The starting design is a helical minibinder that rests its first and third helices against 4-oxalocrotonate tautomerase from Betaproteobacteria.

Target sequence: MPMLNLELATAPSAPLARTLAATLRTLTAERLGKRPELTAVSLRFVDPAHWFVDGQSLTELGRPAALLVLRITEGSNTPEAIAAYLAAVHEALRAQLPDLHPVSYTVVDGVPASAWGWGGRTQASRRGSSA

Starting binder: NDDGGDGGGDDDEERYLLMYVMDAINRAVRALERGEGATIEAIDALIRIIREFARHPLAWIYNEDADYYIERLQKLRARLQ

The predicted pose of the binder on its target:
Amino acid sequence: MPMLNLELATAPSAPLARTLAATLRTLTAERLGKRPELTAVSLRFVDPAHWFVDGQSLTELGRPAALLVLRITEGSNTPEAIAAYLAAVHEALRAQLPDLHPVSYTVVDGVPASAWGWGGRTQASRRGSSA
Amino acid sequence: NDDGGDGGGDDDEERYLLMYVMDAINRAVRALERGEGATIEAIDALIRIIREFARHPLAWIYNEDADYYIERLQKLRARLQ
């Protein structure tokens, strides 16, 4: 049920994408208690020349950067669990990208249960059982 | 209908409490999976707690999480037998 969108400002790499998708699935399951078989990760490589921090491109800075947006149902995790998740994600990214720019964002976006879902159904419609 | 009523405030506080209970449950499941106090009795007690939690009228947003935690505990229980 969580949807993860990861953008990486670095050279495209299928092995890196595969490793990070697997790592994020594991972190999201362990830290936030989310069922792995319902965890989707979409990853994009972004041109570092088109990503700016403090007015300088990442090409000029010589560093990669990342943006992770995690969508979950609003109210499903505590602020403390989210804070620990952000730290764990940042360290997992640094393990794969040692020069990761410290101004790399992870966003946990809580979505109202009536406004999203999987399989063509809202999360709100899954209160009792699936049809 | 009561124009001054604020049932929403009580529900919001209750939802907030349920969020922390669910986090504590996840932490307890992780601890048992690491072998910390992992007895059949402890696992069965936690499964009962999760099932009681899931009966709360406002706990429905955690139904998929609760099912997942019970599956993890059942797997752990099977390994200890």

The binder's first helix lies along the target's Gly75 to Glu80 and reaches Glu30. Its third helix spans the target's Gly33 to Glu37 loop, Met1, Ser76 and residues between Ala113 and Arg127. All structures and outcomes here are computed, with no measured affinity behind them.

Each variant is built on the best design so far and compared with it. Mutations are always in the binder, and three-letter names refer to the target unless marked otherwise.

We begin with methionine 19 to tyrosine, isoleucine 61 to valine, glutamate 64 to glutamine and tyrosine 68 to methionine. The methionine lies against Gly75, Asn77 and Thr78, the isoleucine grazes Glu74 to Ser76, the glutamate hydrogen-bonds to Trp118 and Gln123, and the tyrosine covers Gly33 to Pro36. The combination is predicted to impair binding severely. No reliable placement emerges, so the cause cannot be traced.

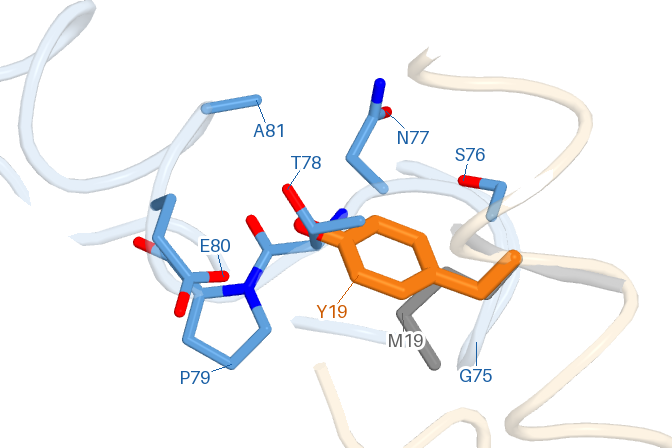
Methionine 19 to tyrosine near Gly75 to Ala81, overlaid on the earlier pose, with the old side chain gray, the new orange and the target blue. Only one of the repeated predictions is pictured each time, with dashes for its possible hydrogen bonds; the text goes by what most predictions agree on, which may be fewer bonds.

Two of those sites change again, as methionine 19 to arginine and isoleucine 61 to alanine, both beside the Gly75 loop. Predicted binding is greatly impaired, and the docking is again uncertain. Arginine may be too long here, or alanine too small.

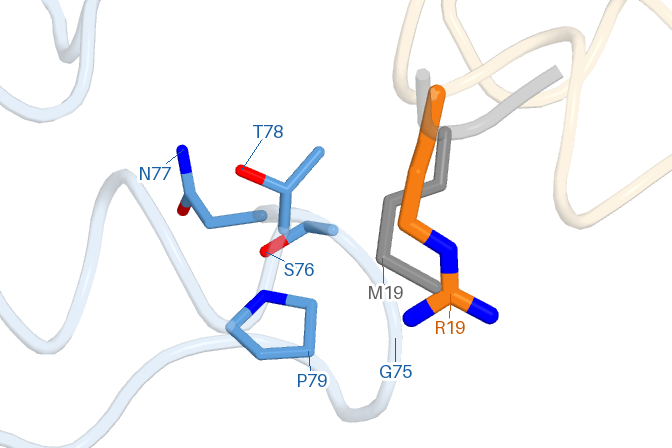
Methionine 19 to arginine beside Gly75 to Pro79.

Next come tryptophan 60 to phenylalanine and tyrosine 68 to tryptophan. The first site rests on Ala113, Ala124 and Arg127, the second on Gly33 to Pro36. This pair is predicted to improve binding and is carried forward. Phenylalanine keeps the same partners, while the new tryptophan reaches Ala29 as well as Lys34 to Pro36. Its broader ring may cover the loop better, though neither mutation is tested alone.

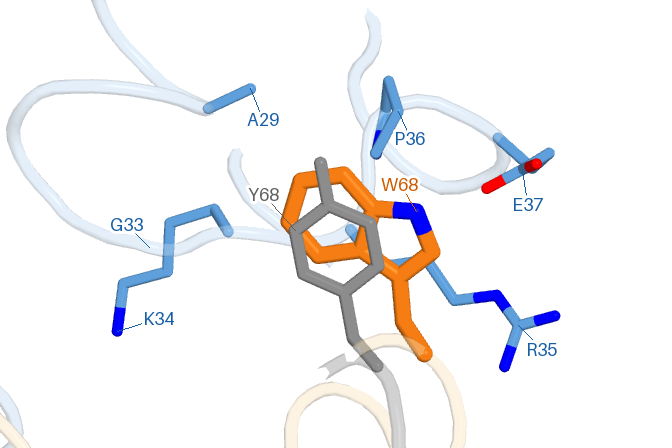
Tyrosine 68 to tryptophan beside Ala29 and Gly33 to Glu37.

Now take methionine 19 to leucine, arginine 30 to histidine, phenylalanine 60 to glutamate and tyrosine 69 to asparagine. The old residues touch the Gly75 loop, Glu30, the Ala113 patch and Gly33, respectively. The changes are predicted to impair binding. Leucine and histidine stay in contact, but glutamate keeps only Arg127 and asparagine lets go. Losing the aromatic packing is a plausible cause.

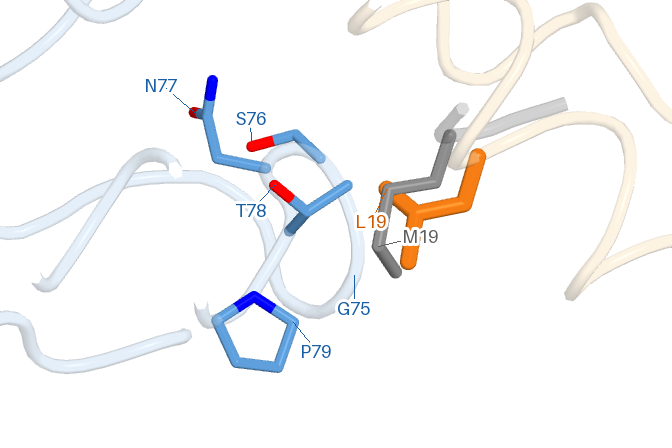
Methionine 19 to leucine beside Gly75 to Pro79.

Another variant combines tyrosine 20 to threonine, arginine 30 to aspartate, phenylalanine 60 to asparagine and isoleucine 61 to glutamate. These sites contact Thr78 and Glu80, Glu30, the Ala113 patch, and Thr73 and Ser76, in that order. A large impairment of binding is predicted, with no dependable pose. Polar groups replacing nonpolar packing, or an acid facing Glu30, could be responsible.

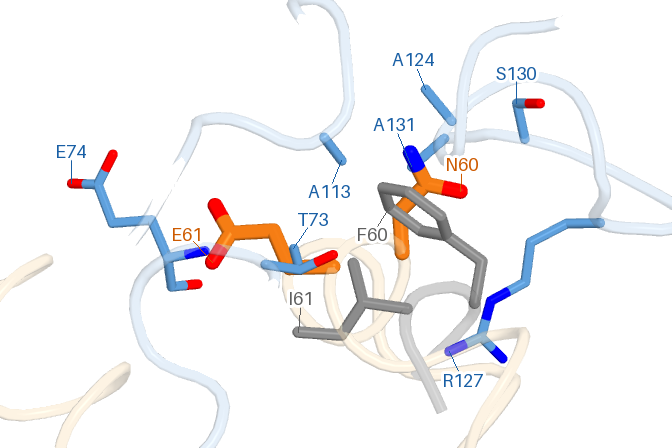
Isoleucine 61 to glutamate and phenylalanine 60 to asparagine, with Thr73, Glu74, Ala113, Ala124 and Arg127.

Along the third helix, we try phenylalanine 60 to glutamate, tyrosine 62 to valine, glutamate 64 to aspartate and aspartate 65 to histidine. Besides the ring on Ala113, the originals supply hydrogen bonds to Gly75 and Ser76, to Trp118 and Gln123, and to Arg35. Binding is predicted to be much impaired. Positions 60 and 62 disengage, the new aspartate touches only Met1, and histidine only Lys34. Aspartate is probably too short to make glutamate's bonds.

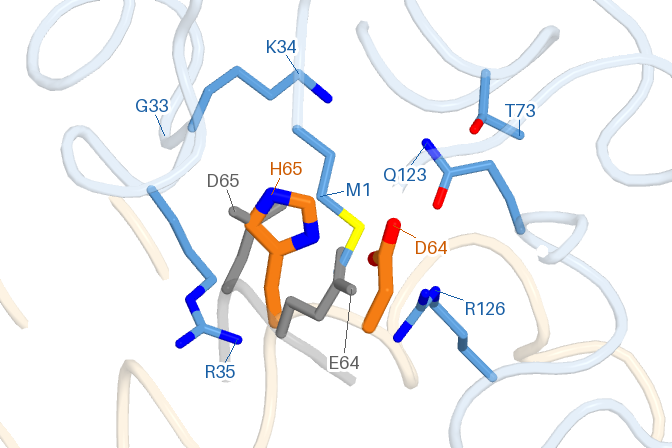
Glutamate 64 to aspartate and aspartate 65 to histidine, with Met1, Gly33 to Arg35 and Gln123.

Consider methionine 19 to alanine on the Gly75 loop, isoleucine 43 to valine away from the interface, and phenylalanine 60 to tryptophan on the Ala113 patch. Predicted binding is essentially unchanged, and the variant is set aside. Alanine retains only Asn77, while tryptophan adds Gln123. Methionine's bulk may be dispensable, or the effects may cancel.

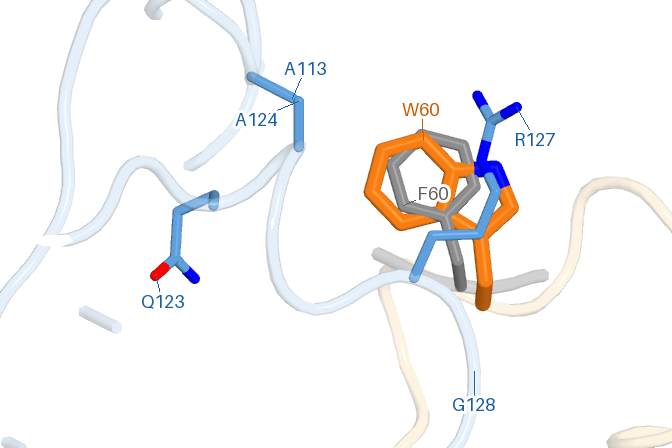
Phenylalanine 60 to tryptophan with Ala113, Gln123, Ala124 and Arg127.

The following mutations are arginine 30 to lysine, phenylalanine 60 to tyrosine, glutamate 64 to leucine and aspartate 67 to arginine. The old residues meet Glu30, the Ala113 patch, Trp118 and Gln123, and, faintly, Arg35. Together they are predicted to impair binding sharply. Tyrosine misses Ala124, and leucine touches only Met1. Leucine's side chain cannot hydrogen-bond, which likely contributes.

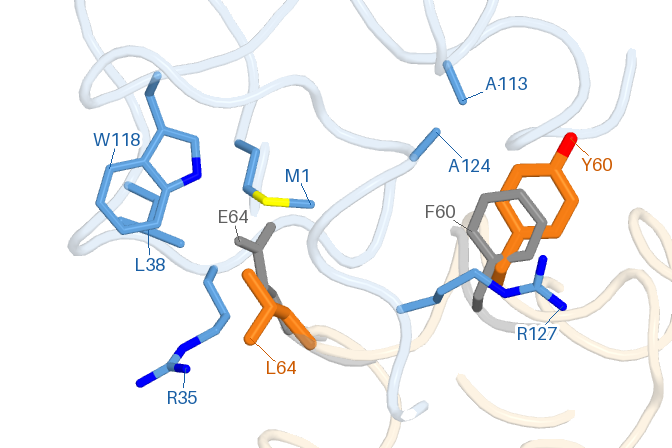
Glutamate 64 to leucine and phenylalanine 60 to tyrosine, with Met1, Trp118, Ala113 and Arg127.

We turn to glycine 8 to serine, arginine 30 to isoleucine, phenylalanine 60 to tryptophan and aspartate 65 to serine. The glycine has no lasting partner, the arginine leans on Glu30, the phenylalanine covers the Ala113 patch, and the aspartate meets Lys34 and Arg35. The set is predicted to improve binding and becomes the best design so far. Isoleucine and tryptophan keep their sites' partners, and the serine at 65 bonds to the Gly33 backbone. A small polar group may fit this loop more closely, but the credit cannot be divided.

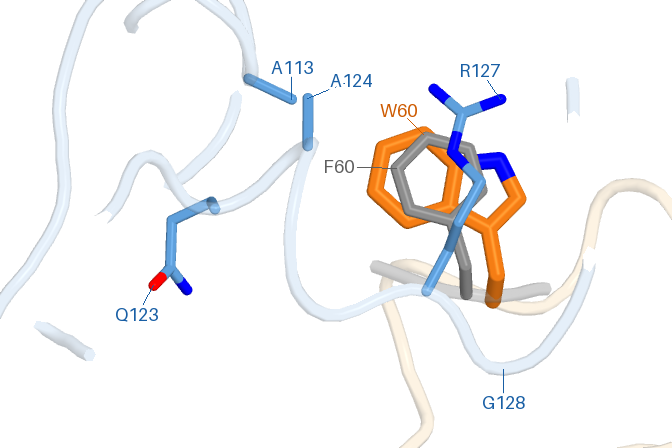
Phenylalanine 60 to tryptophan among Ala113, Ala124 and Arg127.

Two rings change next: tyrosine 20 to methionine, at Thr78 and Glu80, and tryptophan 68 to threonine, over Ala29 and Gly33 to Pro36. The prediction is badly impaired binding, without a trustworthy pose. Threonine is probably too small to cover the loop.

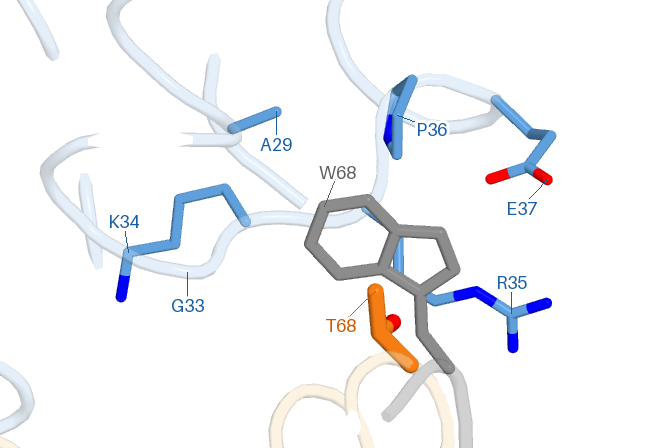
Tryptophan 68 to threonine near Ala29 and Gly33 to Glu37.

On the first helix come methionine 19 to alanine, tyrosine 20 to arginine and aspartate 23 to glutamate. The methionine and tyrosine both pack against Thr78, the tyrosine also bonds to Glu80, and the aspartate only brushes Thr78 and Ala81. Binding is predicted to improve, and all three are kept. Alanine touches Asn77, arginine rests on Thr78, and glutamate hydrogen-bonds to both. The binder's Tyr16 now packs on Thr78 and Pro79 and bonds to Glu80. Glutamate's extra reach and the room freed by alanine may together let the helix settle.

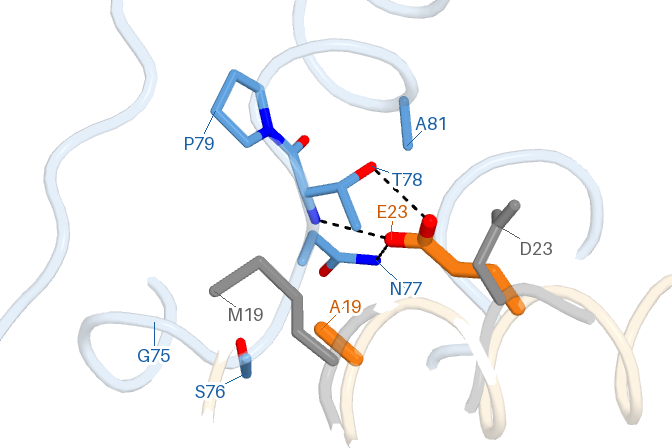
Methionine 19 to alanine and aspartate 23 to glutamate beside Gly75 to Pro79.

From this design we make aspartate 3 to asparagine, tyrosine 16 to tryptophan and asparagine 26 to histidine. The aspartate is free, the tyrosine spans Thr78 to Glu80, and the asparagine bonds to the Glu30 backbone. This is predicted to impair binding heavily. Histidine preserves that bond, but tryptophan merely skims Pro79 and the binder's Glu23 loses its bond to Asn77. The larger side chains may unseat the helix.

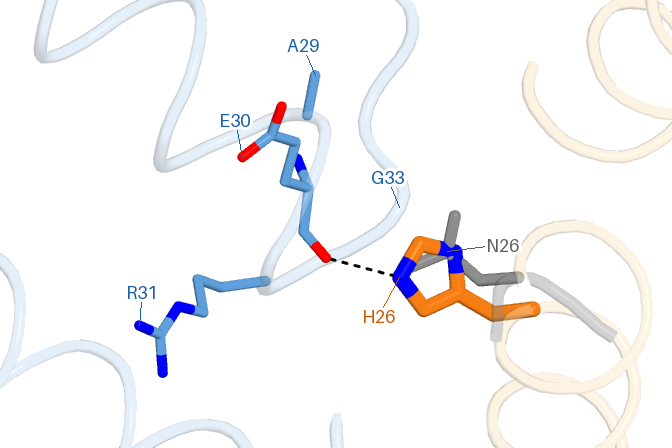
Asparagine 26 to histidine with Ala29, Glu30, Arg31 and Gly33.

Isoleucine 61 to valine and tyrosine 62 to valine alter neighbors that both pack on Ser76, the tyrosine also bonding to its backbone. The modelled result is a steep impairment of binding. Position 61 shifts to Thr73 and position 62 loses contact, suggesting that valine cannot reach Ser76.

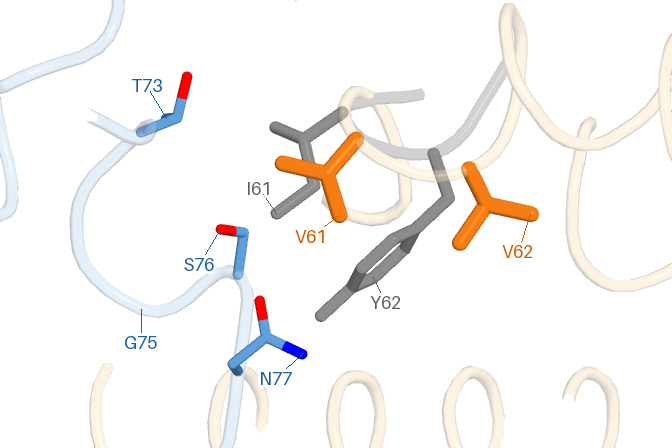
Isoleucine 61 to valine and tyrosine 62 to valine, with Thr73 and Gly75 to Asn77.

Tyrosine 16 to tryptophan returns, paired with asparagine 63 to aspartate. The old residues hydrogen-bond to Glu80 and the Ser129 backbone, respectively. The pair is predicted to impair binding. Tryptophan packs from Gly75 toward Pro79 but loses Glu80. Aspartate takes over Met1, Leu38 and Trp118 from the binder's Glu64, so the adjacent acids may compete for one site.

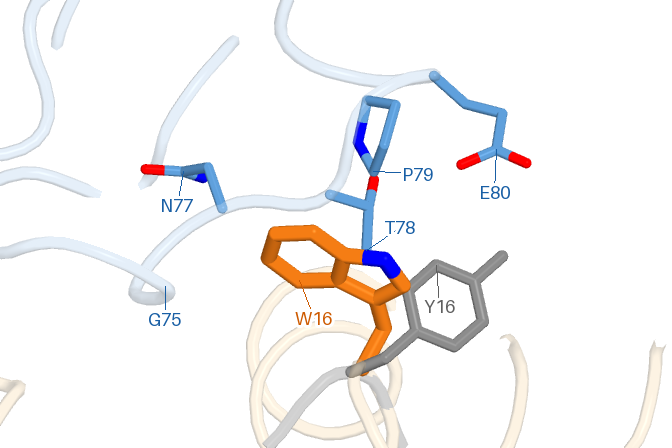
Tyrosine 16 to tryptophan beside Gly75 and Asn77 to Glu80.

Now combine alanine 19 to asparagine, tryptophan 60 to glutamine, glutamate 64 to leucine and tryptophan 68 to glutamate. Their present partners include Asn77, the Ala113 patch, Trp118 and Gln123, and the Gly33 loop. Predicted binding is drastically impaired, and the binder finds no convincing position. Removing both rings along with the glutamate's bonds probably leaves too little support.

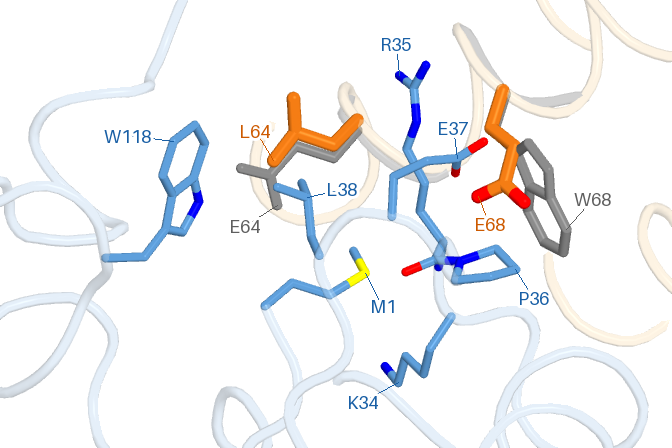
Tryptophan 68 to glutamate and glutamate 64 to leucine, overlaid on the earlier pose near Met1, Lys34 to Leu38 and Trp118.

Arginine 20 to phenylalanine and glutamate 23 to lysine change residues that both touch Thr78, with the glutamate bonding to it and to Asn77. They are predicted to impair binding greatly. Both replacements make only glancing contact. Lysine cannot accept hydrogen bonds as a carboxylate does, which may explain the loss.

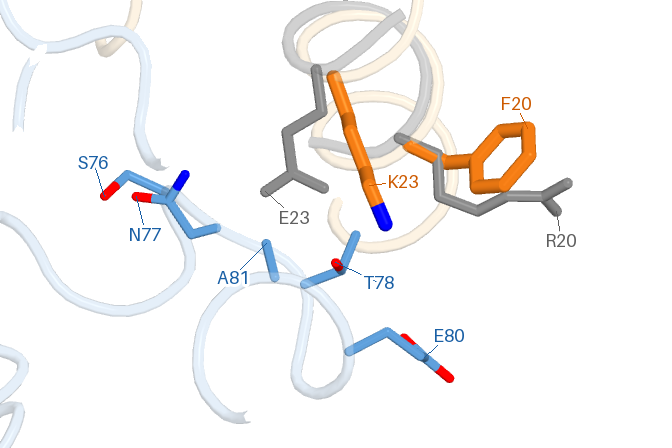
Glutamate 23 to lysine and arginine 20 to phenylalanine, with Ser76 to Thr78, Glu80 and Ala81.

Then come aspartate 3 to serine, off the interface, and tyrosine 62 to tryptophan, at Ser76. Binding is predicted to stay about level, so neither is adopted. Tryptophan keeps both the packing and the backbone bond, suggesting that either ring serves.

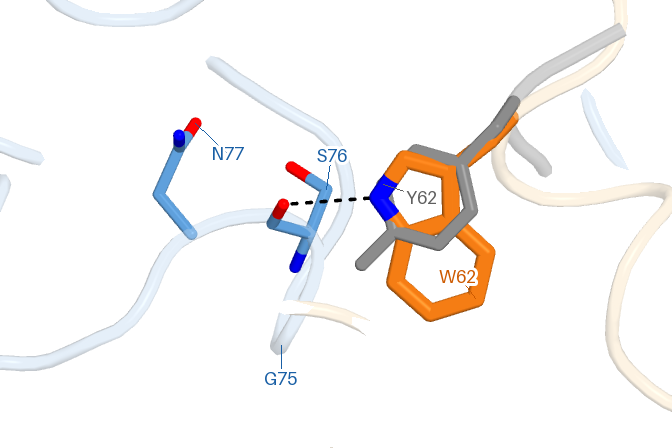
Tyrosine 62 to tryptophan beside Gly75 to Asn77.

A further variant carries asparagine 1 to lysine, asparagine 26 to arginine, tryptophan 60 to tyrosine and tyrosine 62 to glutamine. The first site is unengaged, and the others touch Glu30 and Gly33, the Ala113 patch, and Ser76. The prediction is strongly impaired binding. Glutamine holds Ser76, but arginine loses Gly33, tyrosine loses Ala124, and other first-helix contacts loosen. These modest changes do not clearly explain so large a drop.

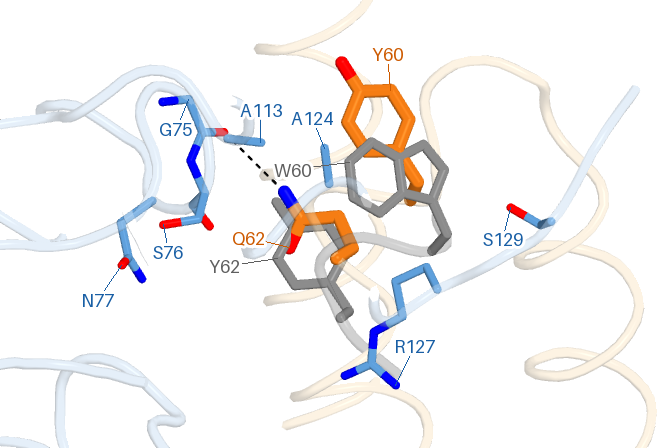
Tryptophan 60 to tyrosine and tyrosine 62 to glutamine, with Ala113, Ala124, Arg127 and Ser76.

The best design overall is the one that introduces glutamate 23: NDDGGDGSGDDDEERYLLARVMEAINRAVIALERGEGATIEAIDALIRIIREFARHPLAWIYNESADWYIERLQKLRARLQ

It is predicted to bind far better than the start, with a confidently modelled interface. Its differences from the starting binder are Ser8, Ala19, Arg20, Glu23, Ile30, Ser65 and Trp68.

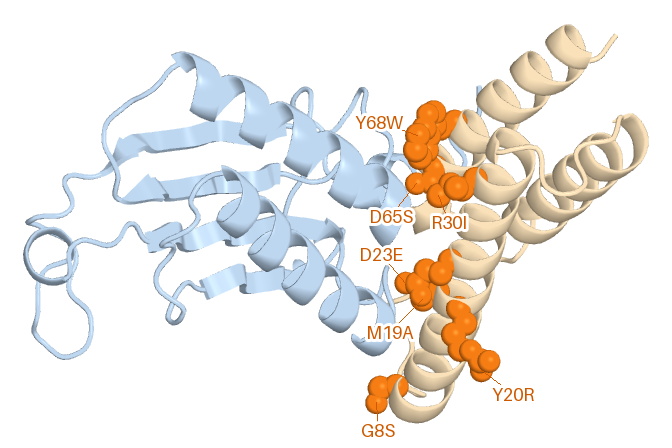
The final complex, with the target pale blue, the binder pale orange and side chains that differ from the start as orange spheres.

The predictions favor a binder with tryptophan at 68 over the target's Gly33 loop, tryptophan or phenylalanine at 60 on Ala113 and Ala124, and isoleucine at 61 with tyrosine or tryptophan at 62 against Ser76. They favor glutamates at 23, for Asn77 and Thr78, and at 64, for Trp118 and Gln123. Tyrosine at 16 for Glu80, alanine at 19, asparagine at 26 and serine at 65 support these contacts. They argue against small or polar replacements for the rings at 60 and 68, valine at 62, lysine at 23, tryptophan at 16, and shortening or neutralizing the acid at 64. Because mutations always come in groups, each preference remains an inference.